Q: The target is a WYL domain-containing protein from Thalassospira sp., and the starting design is an 89-residue minibinder.

Target: MDMLDFLEDAIDQMRVISITYAPGDRVIEPHALGRTRDGHYVLRAYQTSGATSSGKPEGWKLFRVDRIYDACGLDMKFEFPRPLYNPLDSAMRGGVIAHL

Starting design: QFSFSVSNFEGLTDDQKVEFFENEIEEYIMNYLGNPYAEKSEEEKKEELESLAKIVKEVGSKKFLEAVLKALKEFDPEAYKELKKELAQ

Computed backbone of the complex, before any changes:
Amino acid sequence: MDMLDFLEDAIDQMRVISITYAPGDRVIEPHALGRTRDGHYVLRAYQTSGATSSGKPEGWKLFRVDRIYDACGLDMKFEFPRPLYNPLDSAMRGGVIAHL
Amino acid sequence: QFSFSVSNFEGLTDDQKVEFFENEIEEYIMNYLGNPYAEKSEEEKKEELESLAKIVKEVGSKKFLEAVLKALKEFDPEAYKELKKELAQ
Repeated sequence: MDMLDFLEDAIDQMRVISITYAPGDRVIEPHALGRTRDGHYVLRAYQTSGATSSGKPEGWKLFRVDRIYDACGLDMKFEFPRPLYNPLDSAMRGGVIAHL
Repeated sequence: QFSFSVSNFEGLTDDQKVEFFENEIEEYIMNYLGNPYAEKSEEEKKEELESLAKIVKEVGSKKFLEAVLKALKEFDPEAYKELKKELAQ
């Protein structure tokens, strides 16, 4: 399965996933998939645990899809978007592909 | 509040400096400086940009500078403009 198809399906199913994204593995709730103005694919997700290079491990993160080394679905779902979720993501000026 | 310094670049080639950027610094730009969900004061952001400018100047790699500027332009255009001002001084 293509990475973009996997991420879109995870959003559609509200599935918790694990990604390998430097400096390590992260558990995330994927909320939106889109493109930046420059055409890079980016994923907006709420990280619940794992590695980070950007402050605390829990919180809202943006990931470049081309930096995701590996991804897998976990046997868990989340029921609601996280508080303050904005589907008009300022990083996705090149268009939104999938969103909650 | 990045966790790297000029010493992290000692002995690295230009390509390795860009790889360090991609692994450590790009997420900082995306997920702290340009993150609308991150809480930070204007003073904190300015201090962080001044520190980043110092590191970029001291590392002295054109490829590294270009990578930093490209990410800022894409993910935090206001910070991009400010960093260019700092580097011009």

How does the binder sit?

A: All structures and outcomes here are computed predictions, not measurements. On the binder's first helix, E22, E26 and E27 form salt bridges with target arginines, while M30 and N31 rest against target L62. In the following loop, N35 hydrogen-bonds to the backbone of target W60, and Y37 lies against target R44, W60 and L84. From the third helix, E74 meets target T36, D38 and H40, and F75 covers target T36, V42 and L62.

Q: Could you tell me whether N31L makes it a weaker binder?

A: Yes, it is predicted to be far weaker. Binder N31 lies against target K61 and L62 and hydrogen-bonds to the latter's backbone. With leucine, no reliable pose emerges. Leucine is similar in size but lacks the amide, so it probably leaves that backbone group without a partner.

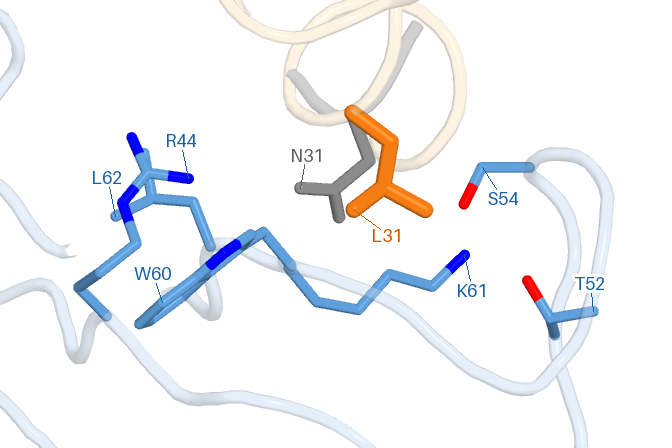
N31L overlaid on the earlier pose, with the old side chain gray, the new one orange and target residues, including K61 and L62, blue. Dashes in these pictures mark polar contacts in a single prediction; the description keeps to bonds found in a majority of the models.

Q: I'm worried E74K with E86A might wreck binding. Should I be?

A: Yes, predicted binding worsens sharply, and the binder has no clear placement. E74 hydrogen-bonds to target T36 and H40, whereas E86, in the fourth helix, has no stable contact. Lysine might seem to suit the acidic target D38 nearby, but losing glutamate's bonds may cost more. This design cannot separate the two mutations.

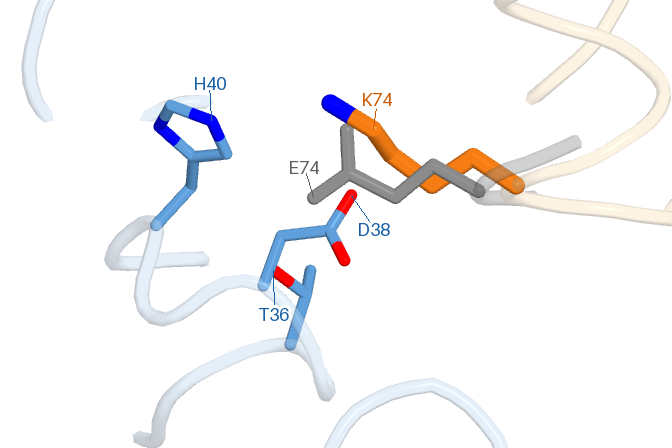
E74K beside target T36, D38 and H40.

Q: Should I prioritize K40F when choosing which binders to make?

A: Yes, predicted binding rises, and this design becomes the baseline on which further mutations are made. Neither lysine nor phenylalanine at this loop position holds a contact with the target, so the contacts don't explain the gain.

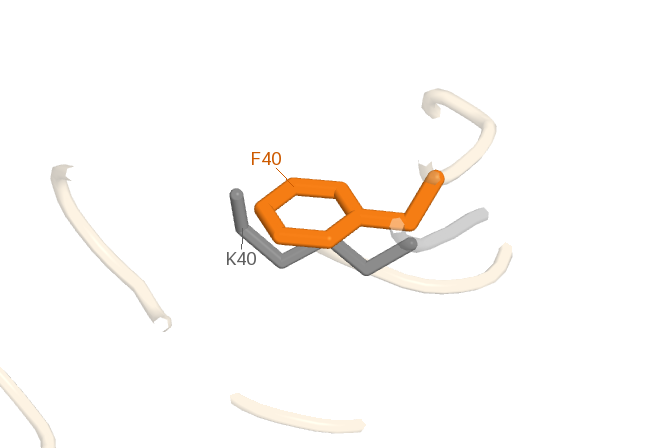
K40F, with no target residue close enough to draw.

Q: Does E74Q weaken the binder?

A: Yes, it is modelled as weaker than the baseline. Glutamine keeps the hydrogen bond to target T36 and replaces the like-charge encounter with target D38 by a hydrogen bond, but loses target H40. Holding that histidine apparently matters more than relieving the repulsion.

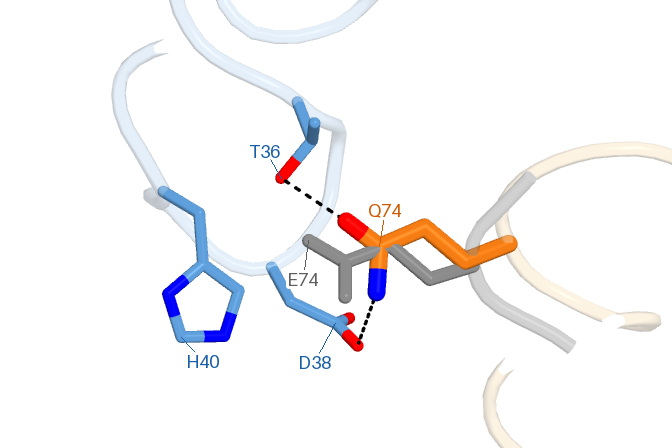
E74Q beside target T36, D38 and H40.

Q: Should I worry about E24L together with Y37W?

A: Yes, binding is expected to be much worse, and no dependable pose remains. E24, on the first helix, only grazes target S53, but Y37 nestles against target R44 and W60 and hydrogen-bonds to the backbone of target N86. Bulkier tryptophan may not reproduce that fit, though E24L could contribute.

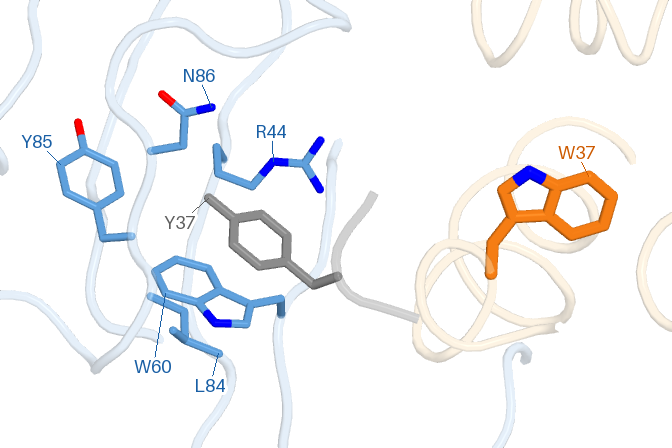
Y37W overlaid on the earlier pose, near target R44, W60 and N86.

Q: Is a design with N23Y, E27M, Y37F and E74K worth prioritizing?

A: No, predicted binding falls steeply, leaving the pose uncertain. In the baseline, N23 has a backbone hydrogen bond to target S53, while E27 pairs with target R26 and hydrogen-bonds along the target's T52, S53 and S54 loop. Methionine cannot replace that carboxylate. The design also gives up Y37's hydroxyl and reverses E74's charge, so no single mutation can be blamed.

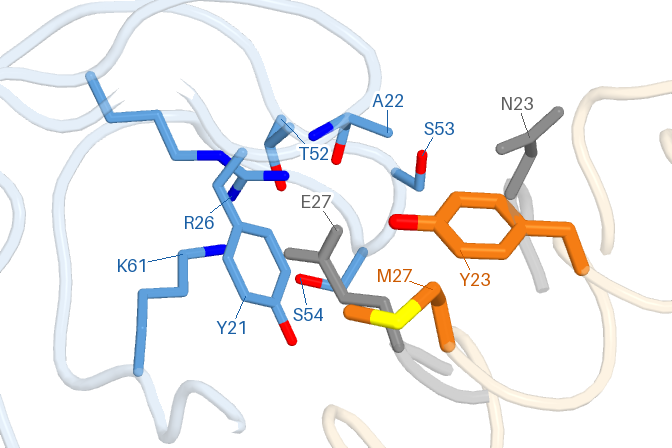
E27M and N23Y overlaid on the earlier pose, near target R26, T52, S53 and S54.

Q: I wonder whether N8E, M30I, Y32D and A38G together make a weaker binder.

A: Stronger, in fact, by prediction, and all four join K40F in the baseline. On the first helix, Y32 has no lasting contact, whereas D32 touches target S54 and hydrogen-bonds to the backbone of target G55. I30 keeps methionine's contacts with target L62 and R64 but not F63. Loop positions 8 and 38 stay out of the interface, and binder P36 now meets target R44. A small polar side chain plausibly suits the target's serine and glycine loop, but the credit belongs to the set.

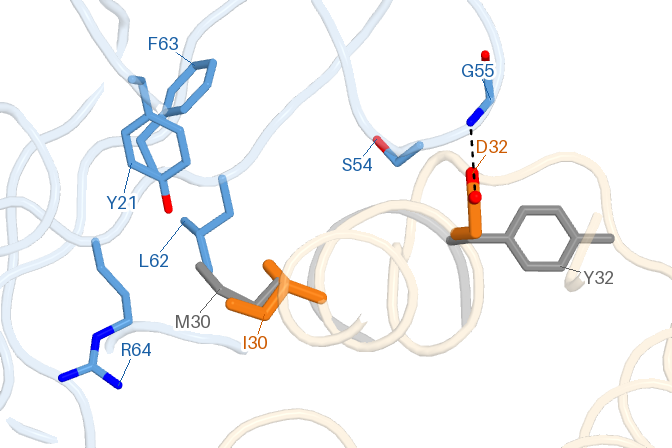
M30I and Y32D with target S54, G55, L62 and R64.

Q: Might N23D, E26W, E27F and Y37A wreck binding?

A: Yes, computed binding is far worse, with no trustworthy pose. Aromatic rings cannot replace the salt bridges from E26 to target R64 and R67, or from E27 to target R26. Alanine removes the ring lying against target R44 and W60, and D23 adds charge near target S53. Several losses probably combine.

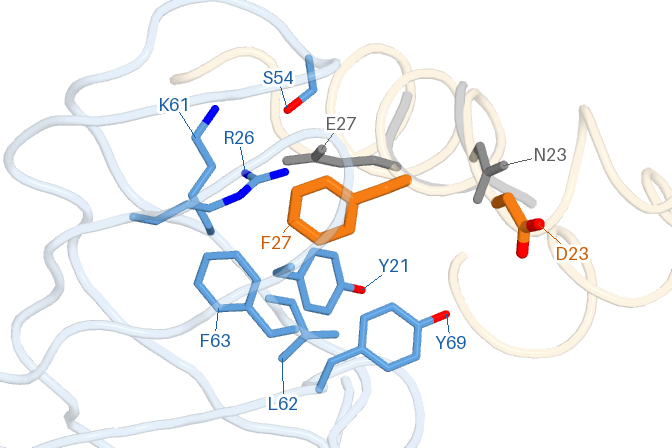
E27F and N23D overlaid on the earlier pose, near target Y21, R26 and S54.

Q: Should I prioritize Y37F alone?

A: No, predicted binding drops a long way. Phenylalanine touches target W60 and L84, but loses target R44 and the bond to the target's N86 backbone. Elsewhere, binder E27 lets go of target S54, and P36 of target R44. New salt bridges, from E22 to target R67 and E39 to target K56, don't compensate. Since only a hydroxyl is removed, that group probably anchors the binder's loop.

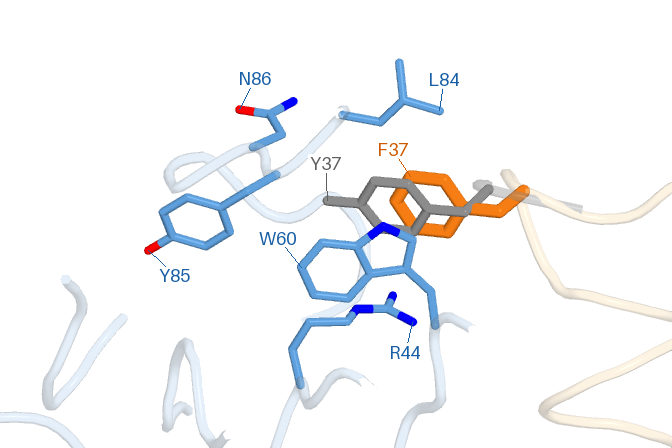
Y37F among target R44, W60, L84 and N86.

Q: Would D32Y with Y37S give a weaker binder?

A: Yes, far weaker in the prediction, and its position is unresolved. D32Y removes the aspartate that meets target S54 and G55. Serine at binder position 37 retains a hydroxyl, but is probably too short to reach target N86 and has no ring for target W60. Either mutation may contribute.

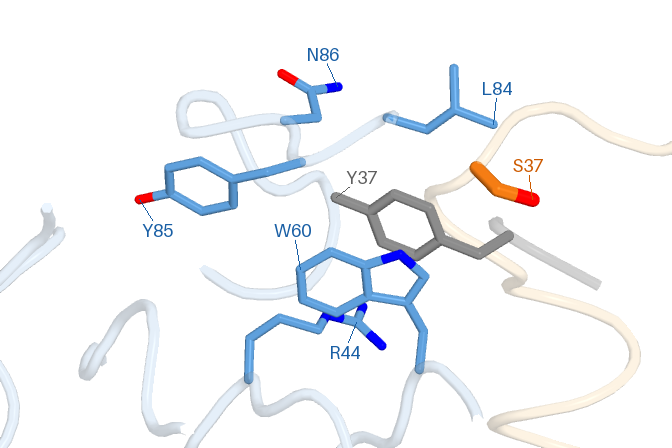
Y37S among target R44, W60, L84 and N86.

Q: Is there reason to worry about S3P?

A: No, it seems to leave predicted binding about the same. Neither serine nor proline engages the target from this loop near the binder's N-terminus. The baseline keeps serine.

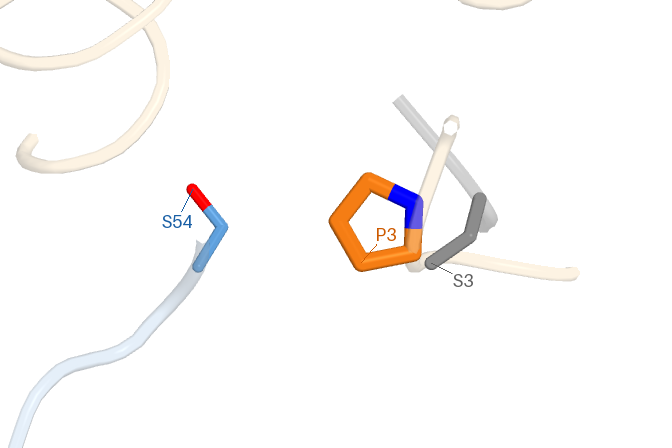
S3P with target S54.

Q: Does the combination of E22H, E24P, N35S and E74D deserve priority?

A: No, modelled binding falls heavily. H22 hydrogen-bonds to target R67, which E22 only brushes in the baseline, but S35 loses asparagine's bond to the target's W60 backbone. D74 loses target T36 and H40 while staying near the negative target D38. P24 still skims target S53, yet proline may distort the first helix: E27 and D32 both lose target S54, although Y37 gains a bond to the target's L84 backbone. The individual effects remain entangled.

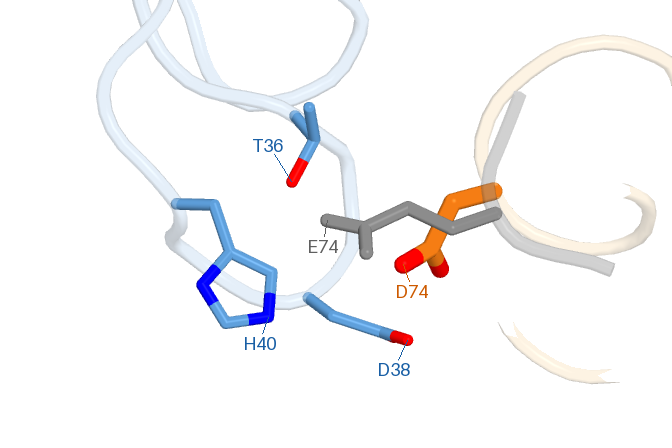
E74D beside target T36, D38 and H40.

Q: Can you tell me whether E26Q weakens binding?

A: Yes, it is predicted to. Binder E26 forms salt bridges with target R64 and R67, whereas glutamine only hydrogen-bonds to R64. The side chains are nearly the same shape, which suggests these arginines favor the negative charge.

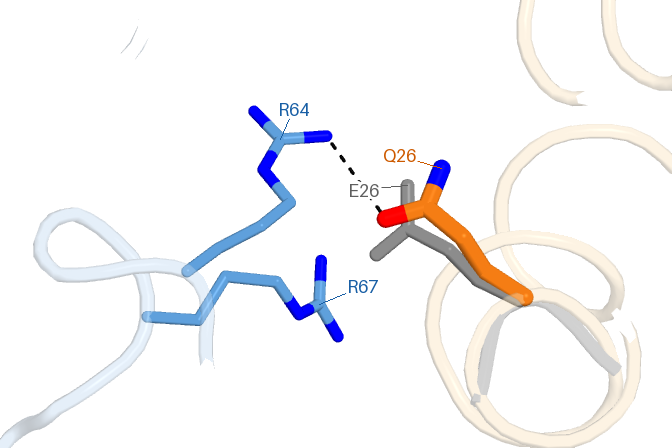
E26Q beside target R64 and R67.

Q: I'm concerned Y28M with I55L might spoil binding. Should I be?

A: No, they are expected to enhance it, and both enter the baseline. On the first helix, Y28 grazes target S54, and methionine grazes both S53 and S54. Binder position 55, in the second helix, has no stable target contact either way. Elsewhere, E22 gains a salt bridge to target R67 and N23 settles against target A22, while P36 loses target R44. Repacking within the binder may adjust the first helix, but neither mutation is isolated.

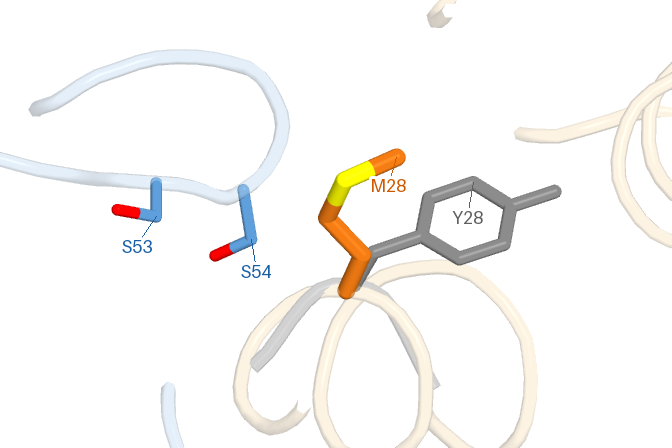
Y28M beside target S53 and S54.

Q: Should I prioritize E74D by itself?

A: No, predicted binding falls greatly. Aspartate keeps a hydrogen bond to target H40, and binder K70 gains one there. However, it loses glutamate's bond to target T36 and its close packing, while remaining near the like charge of target D38. Charge alone seems insufficient without glutamate's reach.

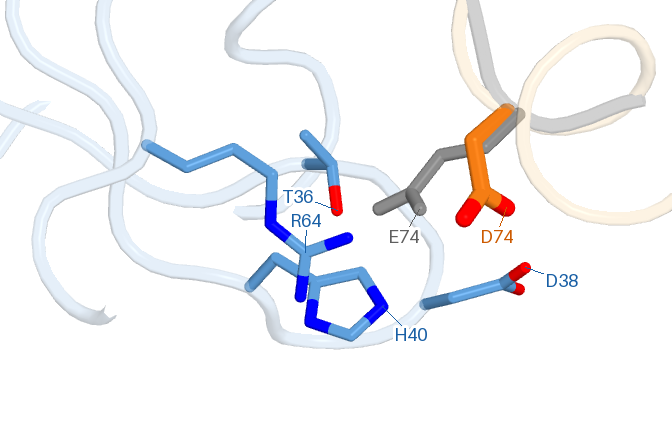
E74D with target T36, D38, H40 and R64.

Q: Do E22D, E27D, Y37L and E74Q make the binder weaker?

A: Yes, it is computed to be much weaker, with no convincing pose. The shorter acids may struggle to reach target R67 and R26, and leucine lacks tyrosine's ring and its hydroxyl for target N86. Glutamine may again lose target H40. Their shares of the loss are unknown.

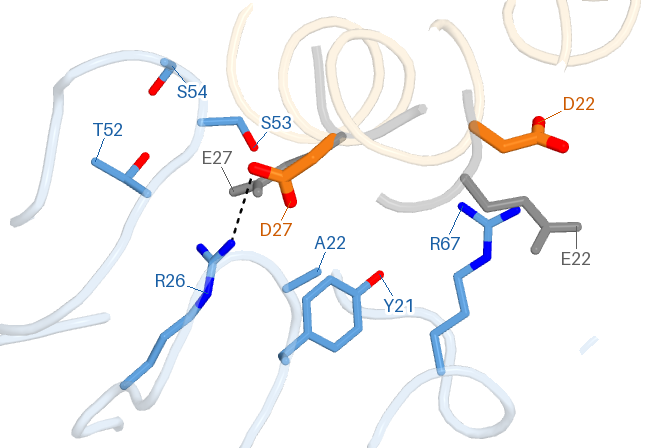
E27D and E22D with target R26, T52, S53, S54 and R67.

Q: Which design comes out best overall?

A: The one carrying N8E, Y28M, M30I, Y32D, A38G, K40F and I55L. It is predicted to bind far better than the start, with a confidently modelled interface.

Its sequence: QFSFSVSEFEGLTDDQKVEFFENEIEEMIINDLGNPYGEFSEEEKKEELESLAKLVKEVGSKKFLEAVLKALKEFDPEAYKELKKELAQ

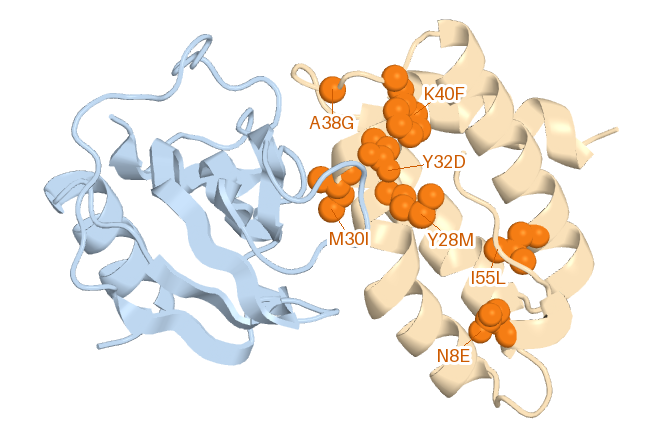
The final complex, with the target pale blue, the binder pale orange and side chains that differ from the start as orange spheres.

Q: What does this target want from a binder?

A: The predictions favor acids facing its arginines and well-placed hydrogen bonds to its backbone. Single mutations give the clearest evidence: keep a negative charge at binder position 26 for target R64 and R67, asparagine at 31 for the target's L62 backbone, tyrosine at 37 for target R44, W60 and N86, and glutamate at 74 to span target T36 and H40.

With less direct support, the predictions favor E22 for target R67, E27 for target R26 and the serine loop, D32 for that same loop, and N35 for the target's W60 backbone. Hydrophobic I30 and F75 cover the patch around target L62.

The predicted gains come from designs that preserve the polar anchors and mostly alter the rim or positions outside the interface. Avoid shortening those anchors, neutralizing or reversing their charges, or trading their hydrogen-bonding groups for hydrophobic bulk.